# Redesigning a minibinder for a fasciclin family protein

The target is a fasciclin family protein from Bacteroidota.

Target sequence: MKYPTILVCLFFTLCFSLSAQEITTANSPLVGASGESIVNSTANSKNHQTLLAVMRATDLEELLDQSGPFTVFAPSDRAFENLSGKSVKDLLDPKNKKELKDLLTYHIVAGYISASKILKAMCRGKGKATFTTVQGDTITATMKGIDIILTDSFGNKATIVVADSNQKNGVIHEIDSVILPGKI

Starting binder: MRESELLENLFLYLLRKALRRDGKDLDDYPYDLTYDEDTGTFTLTTPDYTITITINDEEPSEETLEEAAEQIAEAMGISDPEAVYRDLYDFFAD

Backbone model:
Amino acid sequence: MKYPTILVCLFFTLCFSLSAQEITTANSPLVGASGESIVNSTANSKNHQTLLAVMRATDLEELLDQSGPFTVFAPSDRAFENLSGKSVKDLLDPKNKKELKDLLTYHIVAGYISASKILKAMCRGKGKATFTTVQGDTITATMKGIDIILTDSFGNKATIVVADSNQKNGVIHEIDSVILPGKI
Amino acid sequence: MRESELLENLFLYLLRKALRRDGKDLDDYPYDLTYDEDTGTFTLTTPDYTITITINDEEPSEETLEEAAEQIAEAMGISDPEAVYRDLYDFFAD
Repeated sequence: MKYPTILVCLFFTLCFSLSAQEITTANSPLVGASGESIVNSTANSKNHQTLLAVMRATDLEELLDQSGPFTVFAPSDRAFENLSGKSVKDLLDPKNKKELKDLLTYHIVAGYISASKILKAMCRGKGKATFTTVQGDTITATMKGIDIILTDSFGNKATIVVADSNQKNGVIHEIDSVILPGKI
Repeated sequence: MRESELLENLFLYLLRKALRRDGKDLDDYPYDLTYDEDTGTFTLTTPDYTITITINDEEPSEETLEEAAEQIAEAMGISDPEAVYRDLYDFFAD
């Protein structure tokens, strides 16, 4: 050993002894304290222009700008391009507005849910955490290696690629795939 | 997955996240993380440091989390120990 051993005493609550997966609203000193809204952050992003268009097409932009707190699992523009068989133009067709609204709200969970809180919930849920979306269906978070994987109602998977983009009214986690609700 | 493997991956996730904030990547560092169930002890070994983390049933104080965050940040070359503290706080605090 070349250097002195750094002794760090971390006290863990035994994660697997707790039964309920629950996202606590425990005091996080800086989440939501300052910065721009979820909508403004999305609008300023190079990688989320399709998500912004979806917010506008569903008439949810004002809600997401003025209310909260929200956790948004934000597909990148590339994730939308990979969505099975649909062009962005087809997705945004006004005839699809109800379906698109269900899709958008399936990517939203109420509250400030940081990556650490997702991990805590998985620890308490014996490797699995379940979140009820604003749309009403659930998403499931698990680990694959050192990646957080979201599983939708059909078993499709999305990876959180950029976590904890903190905004004044919530937090954005970028995902690499669009997730789908089971009910429309 | 075993509880020890889950806990190892959770720590590695948070460590990778903190390194990426500095434009670094966990894959760029030679490290080893092991867990000893008999002692409740994680050992993180880097070329320059060995960090030992012992788990017990007591909830950690904010002071303990701050000290841990500073030591982890120093050992791993992370520029913002307060960000490490927030990750630990959100994970451990009720």

All structures, and all verdicts on whether binding rises, falls or holds, are computed rather than measured.

## Mutant 1

Problem: Against the reference (the best binder so far, initially the starting one), does p.Glu3Thr + p.Arg16Lys lose predicted affinity?

Solution: Yes, heavily, so neither replacement is kept. In the binder's first helix, Thr3 gives up glutamate's packing on target Phe16. Lys16 retains the salt bridge to target Asp147 but lacks arginine's hydrogen bond to the target's Ile146 backbone. Either loss could matter.

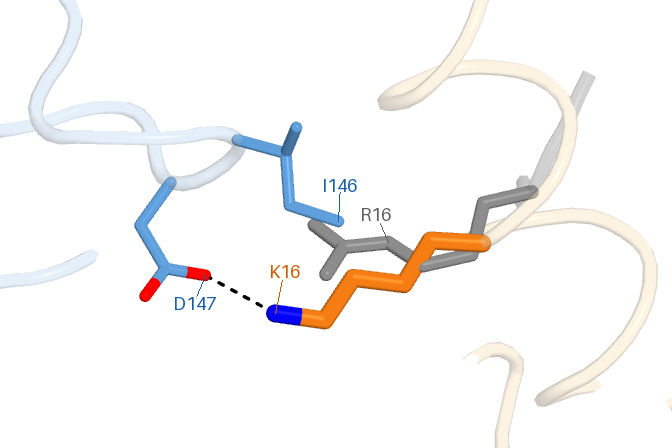
Binder p.Arg16Lys beside target Ile146 and Asp147, with the old side chain gray, the new one orange and target residues blue. These views use one predicted model apiece and draw its polar contacts as dashes; the text goes by what most predictions agree on, which may be fewer bonds.

## Mutant 2

Problem: If I introduce p.Leu6Val + p.Asn56Gln, does predicted binding go down?

Solution: Yes, it drops. The binder shifts, and the shorter Val6 meets target Cys123 instead of Gly127. Loop residue 56 moves its backbone hydrogen bond from target Phe12 to Leu14 and leaves target Phe11. The two effects cannot be separated.

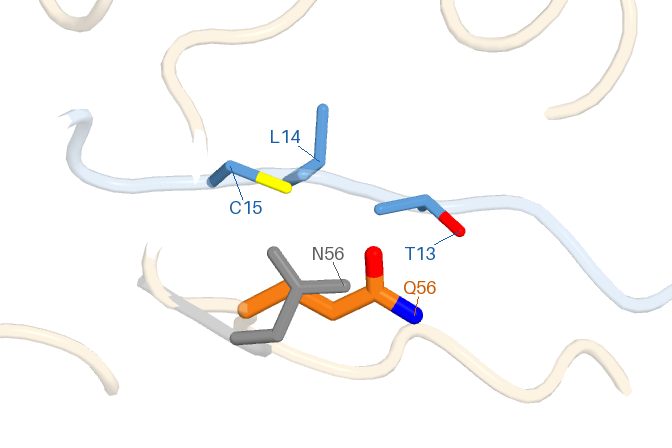
p.Asn56Gln near target Thr13, Leu14 and Cys15, with the old binder overlaid on the new pose.

## Mutant 3

Problem: How does p.Arg16Glu + p.Arg86Leu affect the computed favourability of binding?

Solution: It falls sharply, and no reliable complex emerges. Glu16 would put a negative charge beside target Asp147, plausibly turning attraction into repulsion. However, the binder's third helix also loses Arg86, which rests on target Leu30.

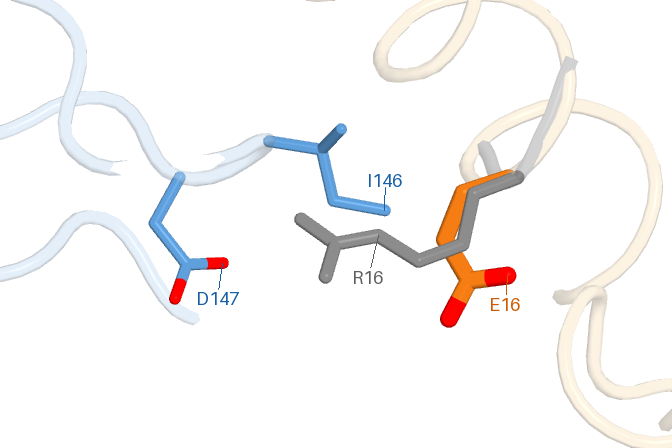
p.Arg16Glu overlaid on the reference pose, beside target Ile146 and Asp147.

## Mutant 4

Problem: Does p.Ile55Gln cost predicted affinity?

Solution: No, it is roughly preserved, and the reference stays. The polar glutamine abandons this loop's hydrophobic contact with target Phe12, and the binder's third strand loses backbone hydrogen bonds to target Ile6. Both interactions therefore seem dispensable.

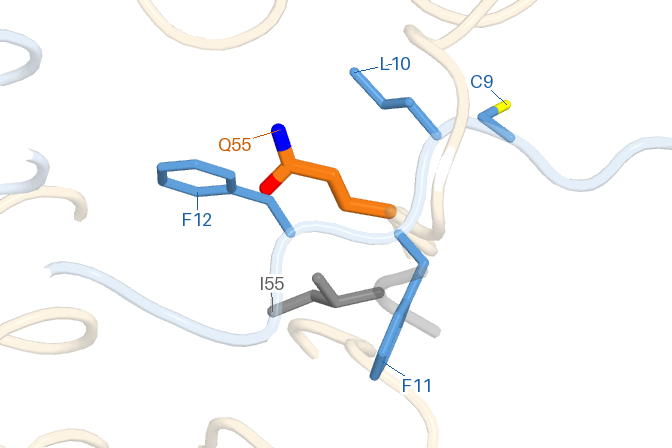
p.Ile55Gln near target Cys9, Leu10, Phe11 and Phe12.

## Mutant 5

Problem: If I make p.Arg16Lys + p.Lys17Arg, does modelled binding weaken?

Solution: Yes, greatly, and the binder's placement becomes uncertain. The original side chains pair with target Asp147 and Asp164, respectively. Both positions remain positive, so shape and hydrogen-bonding geometry probably matter alongside charge.

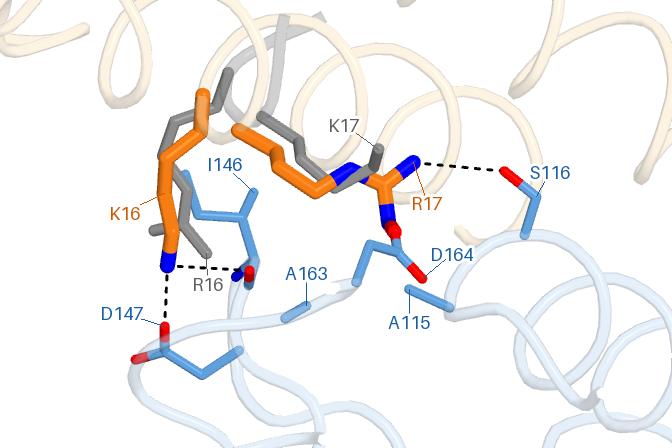
p.Arg16Lys + p.Lys17Arg near target Ser116, Ile146, Asp147 and Asp164.

## Mutant 6

Problem: What does p.Asn9Ala do to the predicted favourability of binding?

Solution: It goes down. From the binder's first helix, Asn9 hydrogen-bonds to the target's Gly145 backbone and lies against Gly145 and Ile146. Alanine has no amide and only grazes that loop, which likely explains the loss.

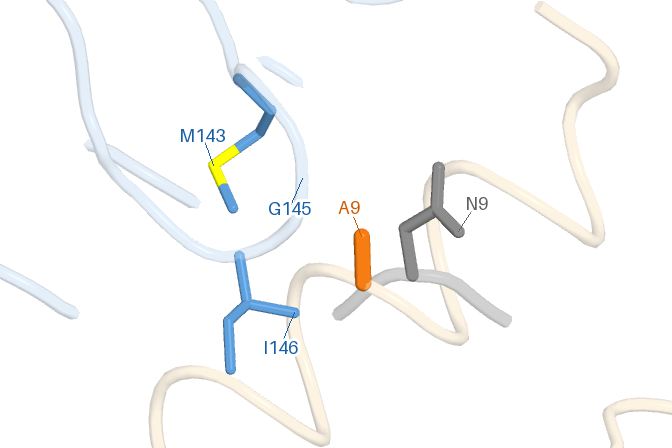
p.Asn9Ala beside target Met143, Gly145 and Ile146.

## Mutant 7

Problem: Is p.Tyr13Phe + p.Asp90Glu expected to lose affinity?

Solution: No, it stays about level, and the pair is not adopted. Binder Phe13 keeps tyrosine's contacts with target Ala115, Leu119 and Ile148 and adds Ala163, suggesting that the ring matters more than the hydroxyl. Glu90 still hydrogen-bonds to target Ser114 but leaves Lys117.

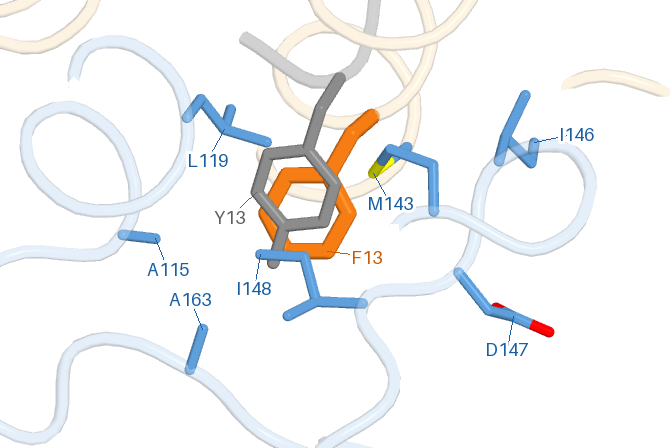
p.Tyr13Phe among target Ala115, Leu119, Ile148 and Ala163.

## Mutant 8

Problem: If I introduce p.Pro60Gln, does computed binding fall?

Solution: No, it holds about steady, leaving the reference unchanged. This loop position stops touching target Phe11, and the strand pairing with target Ile6 lapses, while binder Leu6 reaches target Met143. The target's N-terminal segment again looks unimportant.

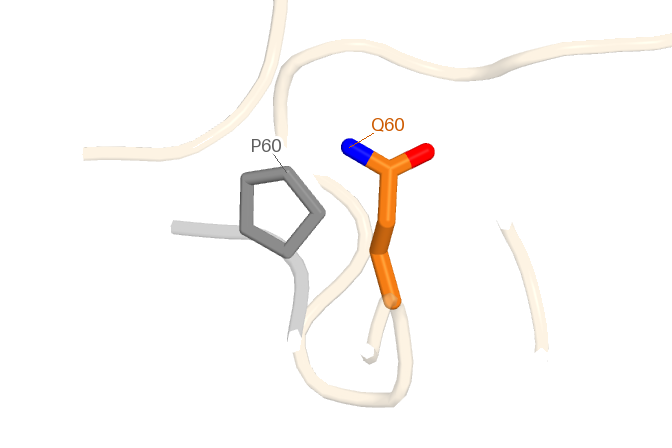
p.Pro60Gln, with the old binder overlaid on the new pose and no target residue close enough to draw.

## Mutant 9

Problem: How does modelled binding respond to p.Phe11Leu + p.Leu26Tyr?

Solution: It weakens. Binder position 11 has no consistent target contact with either side chain, while Tyr26, in a loop, settles against target Ile146, which leucine only brushes. The pose shifts, but the contacts do not clearly explain the decline.

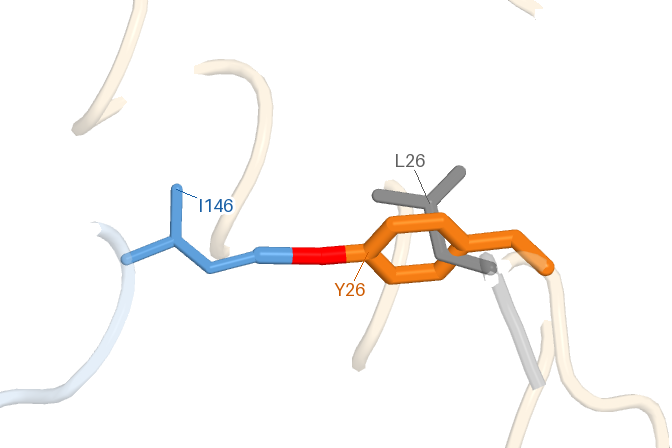
p.Leu26Tyr beside target Ile146, with the old binder overlaid on the new pose.

## Mutant 10

Problem: Does p.Lys17Arg alone lose predicted affinity?

Solution: Yes, by a wide margin. Arginine keeps the salt bridge to target Asp164 and adds a hydrogen bond to target Ser116, but loses lysine's packing on Asp164 as the binder moves. Its broad guanidinium group may fit poorly here, which could also account for mutant 5.

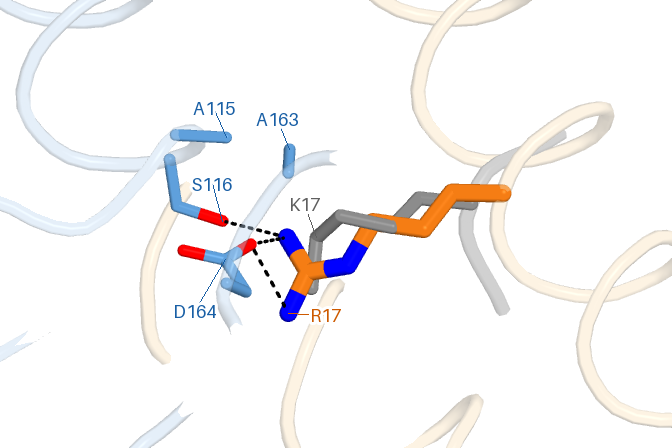
p.Lys17Arg among target Ala115, Ser116, Ala163 and Asp164.

## Mutant 11

Problem: If I try p.Leu14Asp, does predicted binding go down?

Solution: Yes, steeply, and no dependable pose is found. Binder Leu14 sits against Leu119 on a target helix. Aspartate would press a charge onto that hydrophobic surface, probably at a high cost in lost hydration.

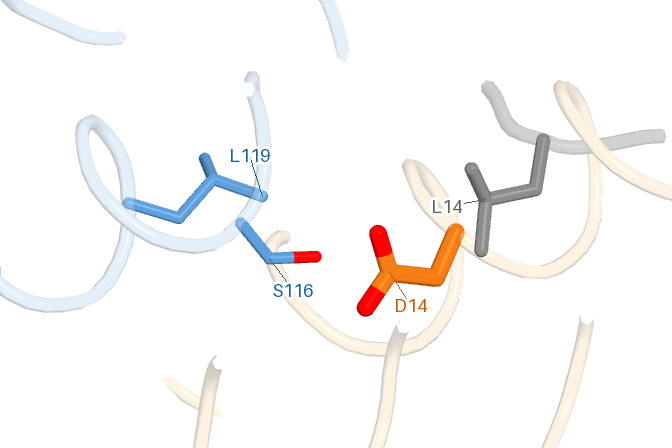
p.Leu14Asp beside target Ser116 and Leu119.

## Mutant 12

Problem: How is the computed favourability of binding affected by p.Asp94Tyr?

Solution: It decreases. The binder's last residue trades salt bridges with target Lys120 and Arg124 for packing on target Leu14. A neutral ring apparently cannot make up for the charge pairing.

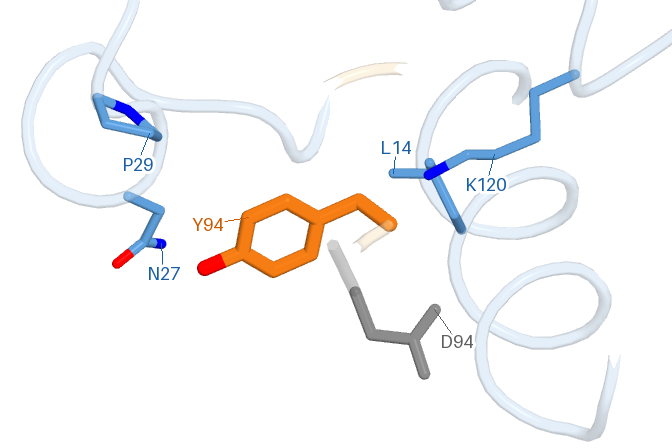
p.Asp94Tyr near target Leu14, Asn27, Pro29 and Lys120, with the old binder overlaid on the new pose.

## Mutant 13

Problem: Does p.Asp48Thr + p.Ile55Gln give up predicted affinity?

Solution: No, it barely changes, and the reference stands. These binder loop positions let go of target Tyr3 and Phe12, respectively. As in mutant 4, loosening the hold on the target's N-terminal segment seems to cost little.

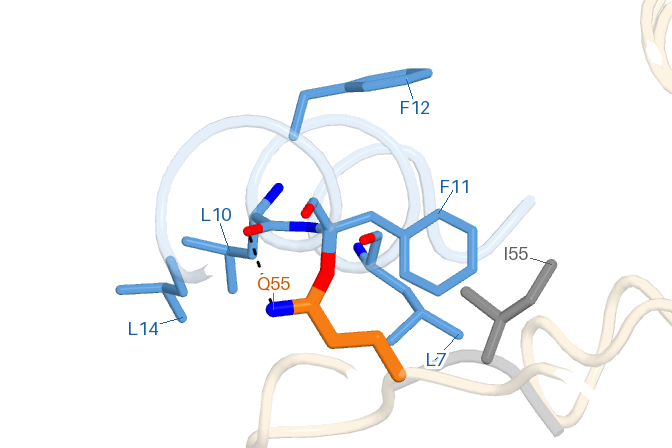
p.Ile55Gln near target Leu10, Phe11 and Phe12, with the old binder overlaid on the new pose.

## Mutant 14

Problem: If I introduce p.Leu10Tyr + p.Arg16Lys, does modelled binding drop?

Solution: Yes, it drops. Binder Leu10 touches target Leu119, Cys123 and Met143, whereas the bulkier tyrosine keeps only Leu119 and turns to hydrogen-bond with target Ser116. Lys16 lacks both arginine's hydrogen bond and its salt bridge, so either replacement may be responsible.

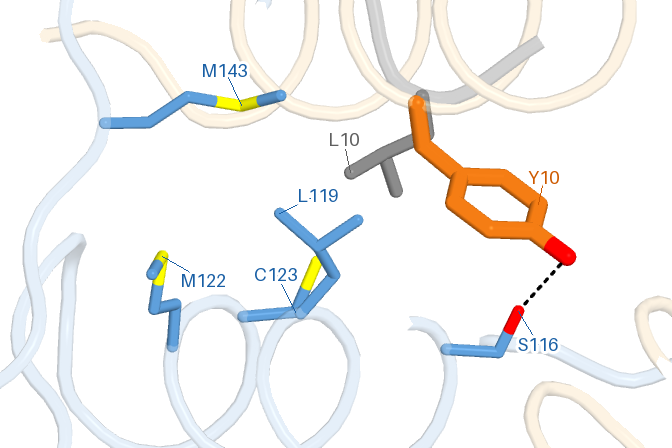
p.Leu10Tyr among target Ser116, Leu119, Cys123 and Met143.

## Mutant 15

Problem: What happens to predicted binding with p.Leu14Phe + p.Ala93Val?

Solution: It declines. Binder Phe14 keeps target Leu119 and adds Ser116, while Val93, near the binder's end, loses alanine's backbone hydrogen bond to target Lys120. That loss or crowding by the ring could be the cause.

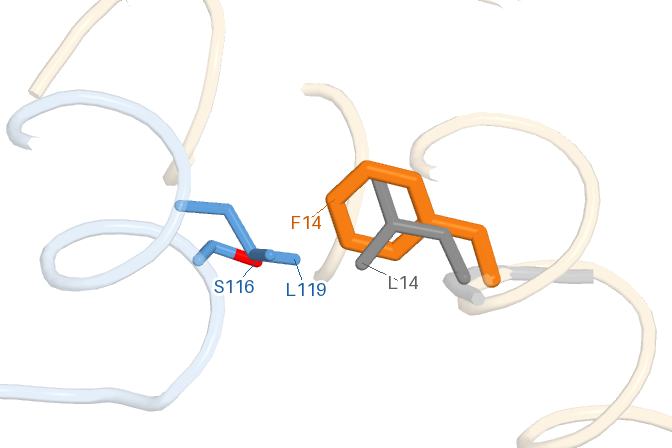
p.Leu14Phe beside target Ser116 and Leu119.

## Mutant 16

Problem: Does p.Leu10Ala lose predicted affinity?

Solution: No, it gains a great deal, and this mutant becomes the reference. Ala10 keeps only target Leu119, but the binder shifts so that its Leu6 reaches target Cys123 and Met143, and its Leu7 reaches Cys123. The small side chain probably lets the helix seat better, with neighbours covering the surface that leucine vacates.

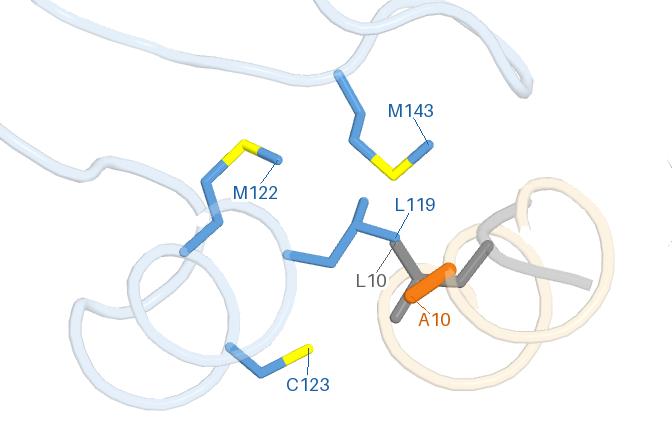
p.Leu10Ala among target Leu119, Met122, Cys123 and Met143.

## Mutant 17

Problem: If I add p.Leu7Met + p.Asp90Glu to the new reference, does computed binding go down?

Solution: No, it goes up, and both replacements are kept. The flexible Met7 touches target Cys123, as leucine does. Glu90 retains the hydrogen bond to target Ser114 but leaves Lys117. The pose shifts, yet these contacts do not explain the gain, and neither replacement can be credited alone.

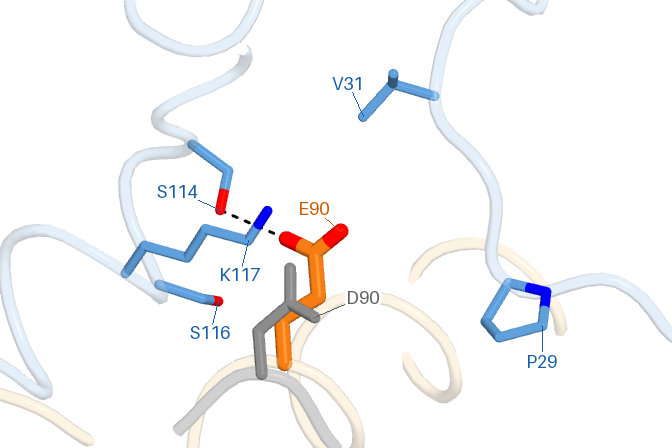
p.Asp90Glu near target Ser114, Ser116 and Lys117.

## What this target wants

The best design carries p.Leu7Met + p.Leu10Ala + p.Asp90Glu and is predicted to bind far better than the starting one.

Final sequence: MRESELMENAFLYLLRKALRRDGKDLDDYPYDLTYDEDTGTFTLTTPDYTITITINDEEPSEETLEEAAEQIAEAMGISDPEAVYRDLYEFFAD

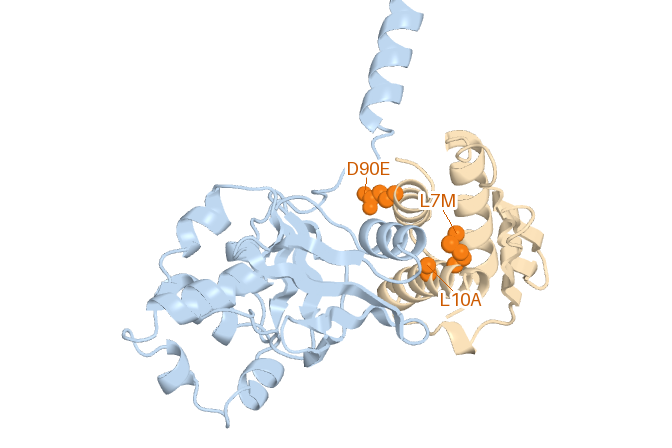
The final complex, with the target pale blue, the binder pale orange and the replaced side chains as orange spheres.

The predictions favor an interface carried mainly by the binder's first helix. Against target Leu119, Cys123 and Met143, they favor a small Ala10 surrounded by hydrophobic side chains: Leu6, Met7, an aromatic ring at 13 and Leu14. At the polar edge, they favor binder Asn9 for the target's Gly145 backbone and Lys17 for target Asp164. Binder Arg16, serving target Ile146 and Asp147, also looks worth keeping, though it is never replaced alone.

On the binder's third helix, Glu90 hydrogen-bonds to target Ser114, and the untested Phe91 covers target Leu119, Lys120 and Cys123. Binder Asp94 is preferred to tyrosine, although its salt bridges are not among the final contacts.

The predictions argue against bulk at binder position 10, aspartate at 14, arginine at 17 and removal of the amide at 9. Contacts with the target's N-terminal segment appear expendable, and an added hydrogen bond or contact does not guarantee stronger predicted binding.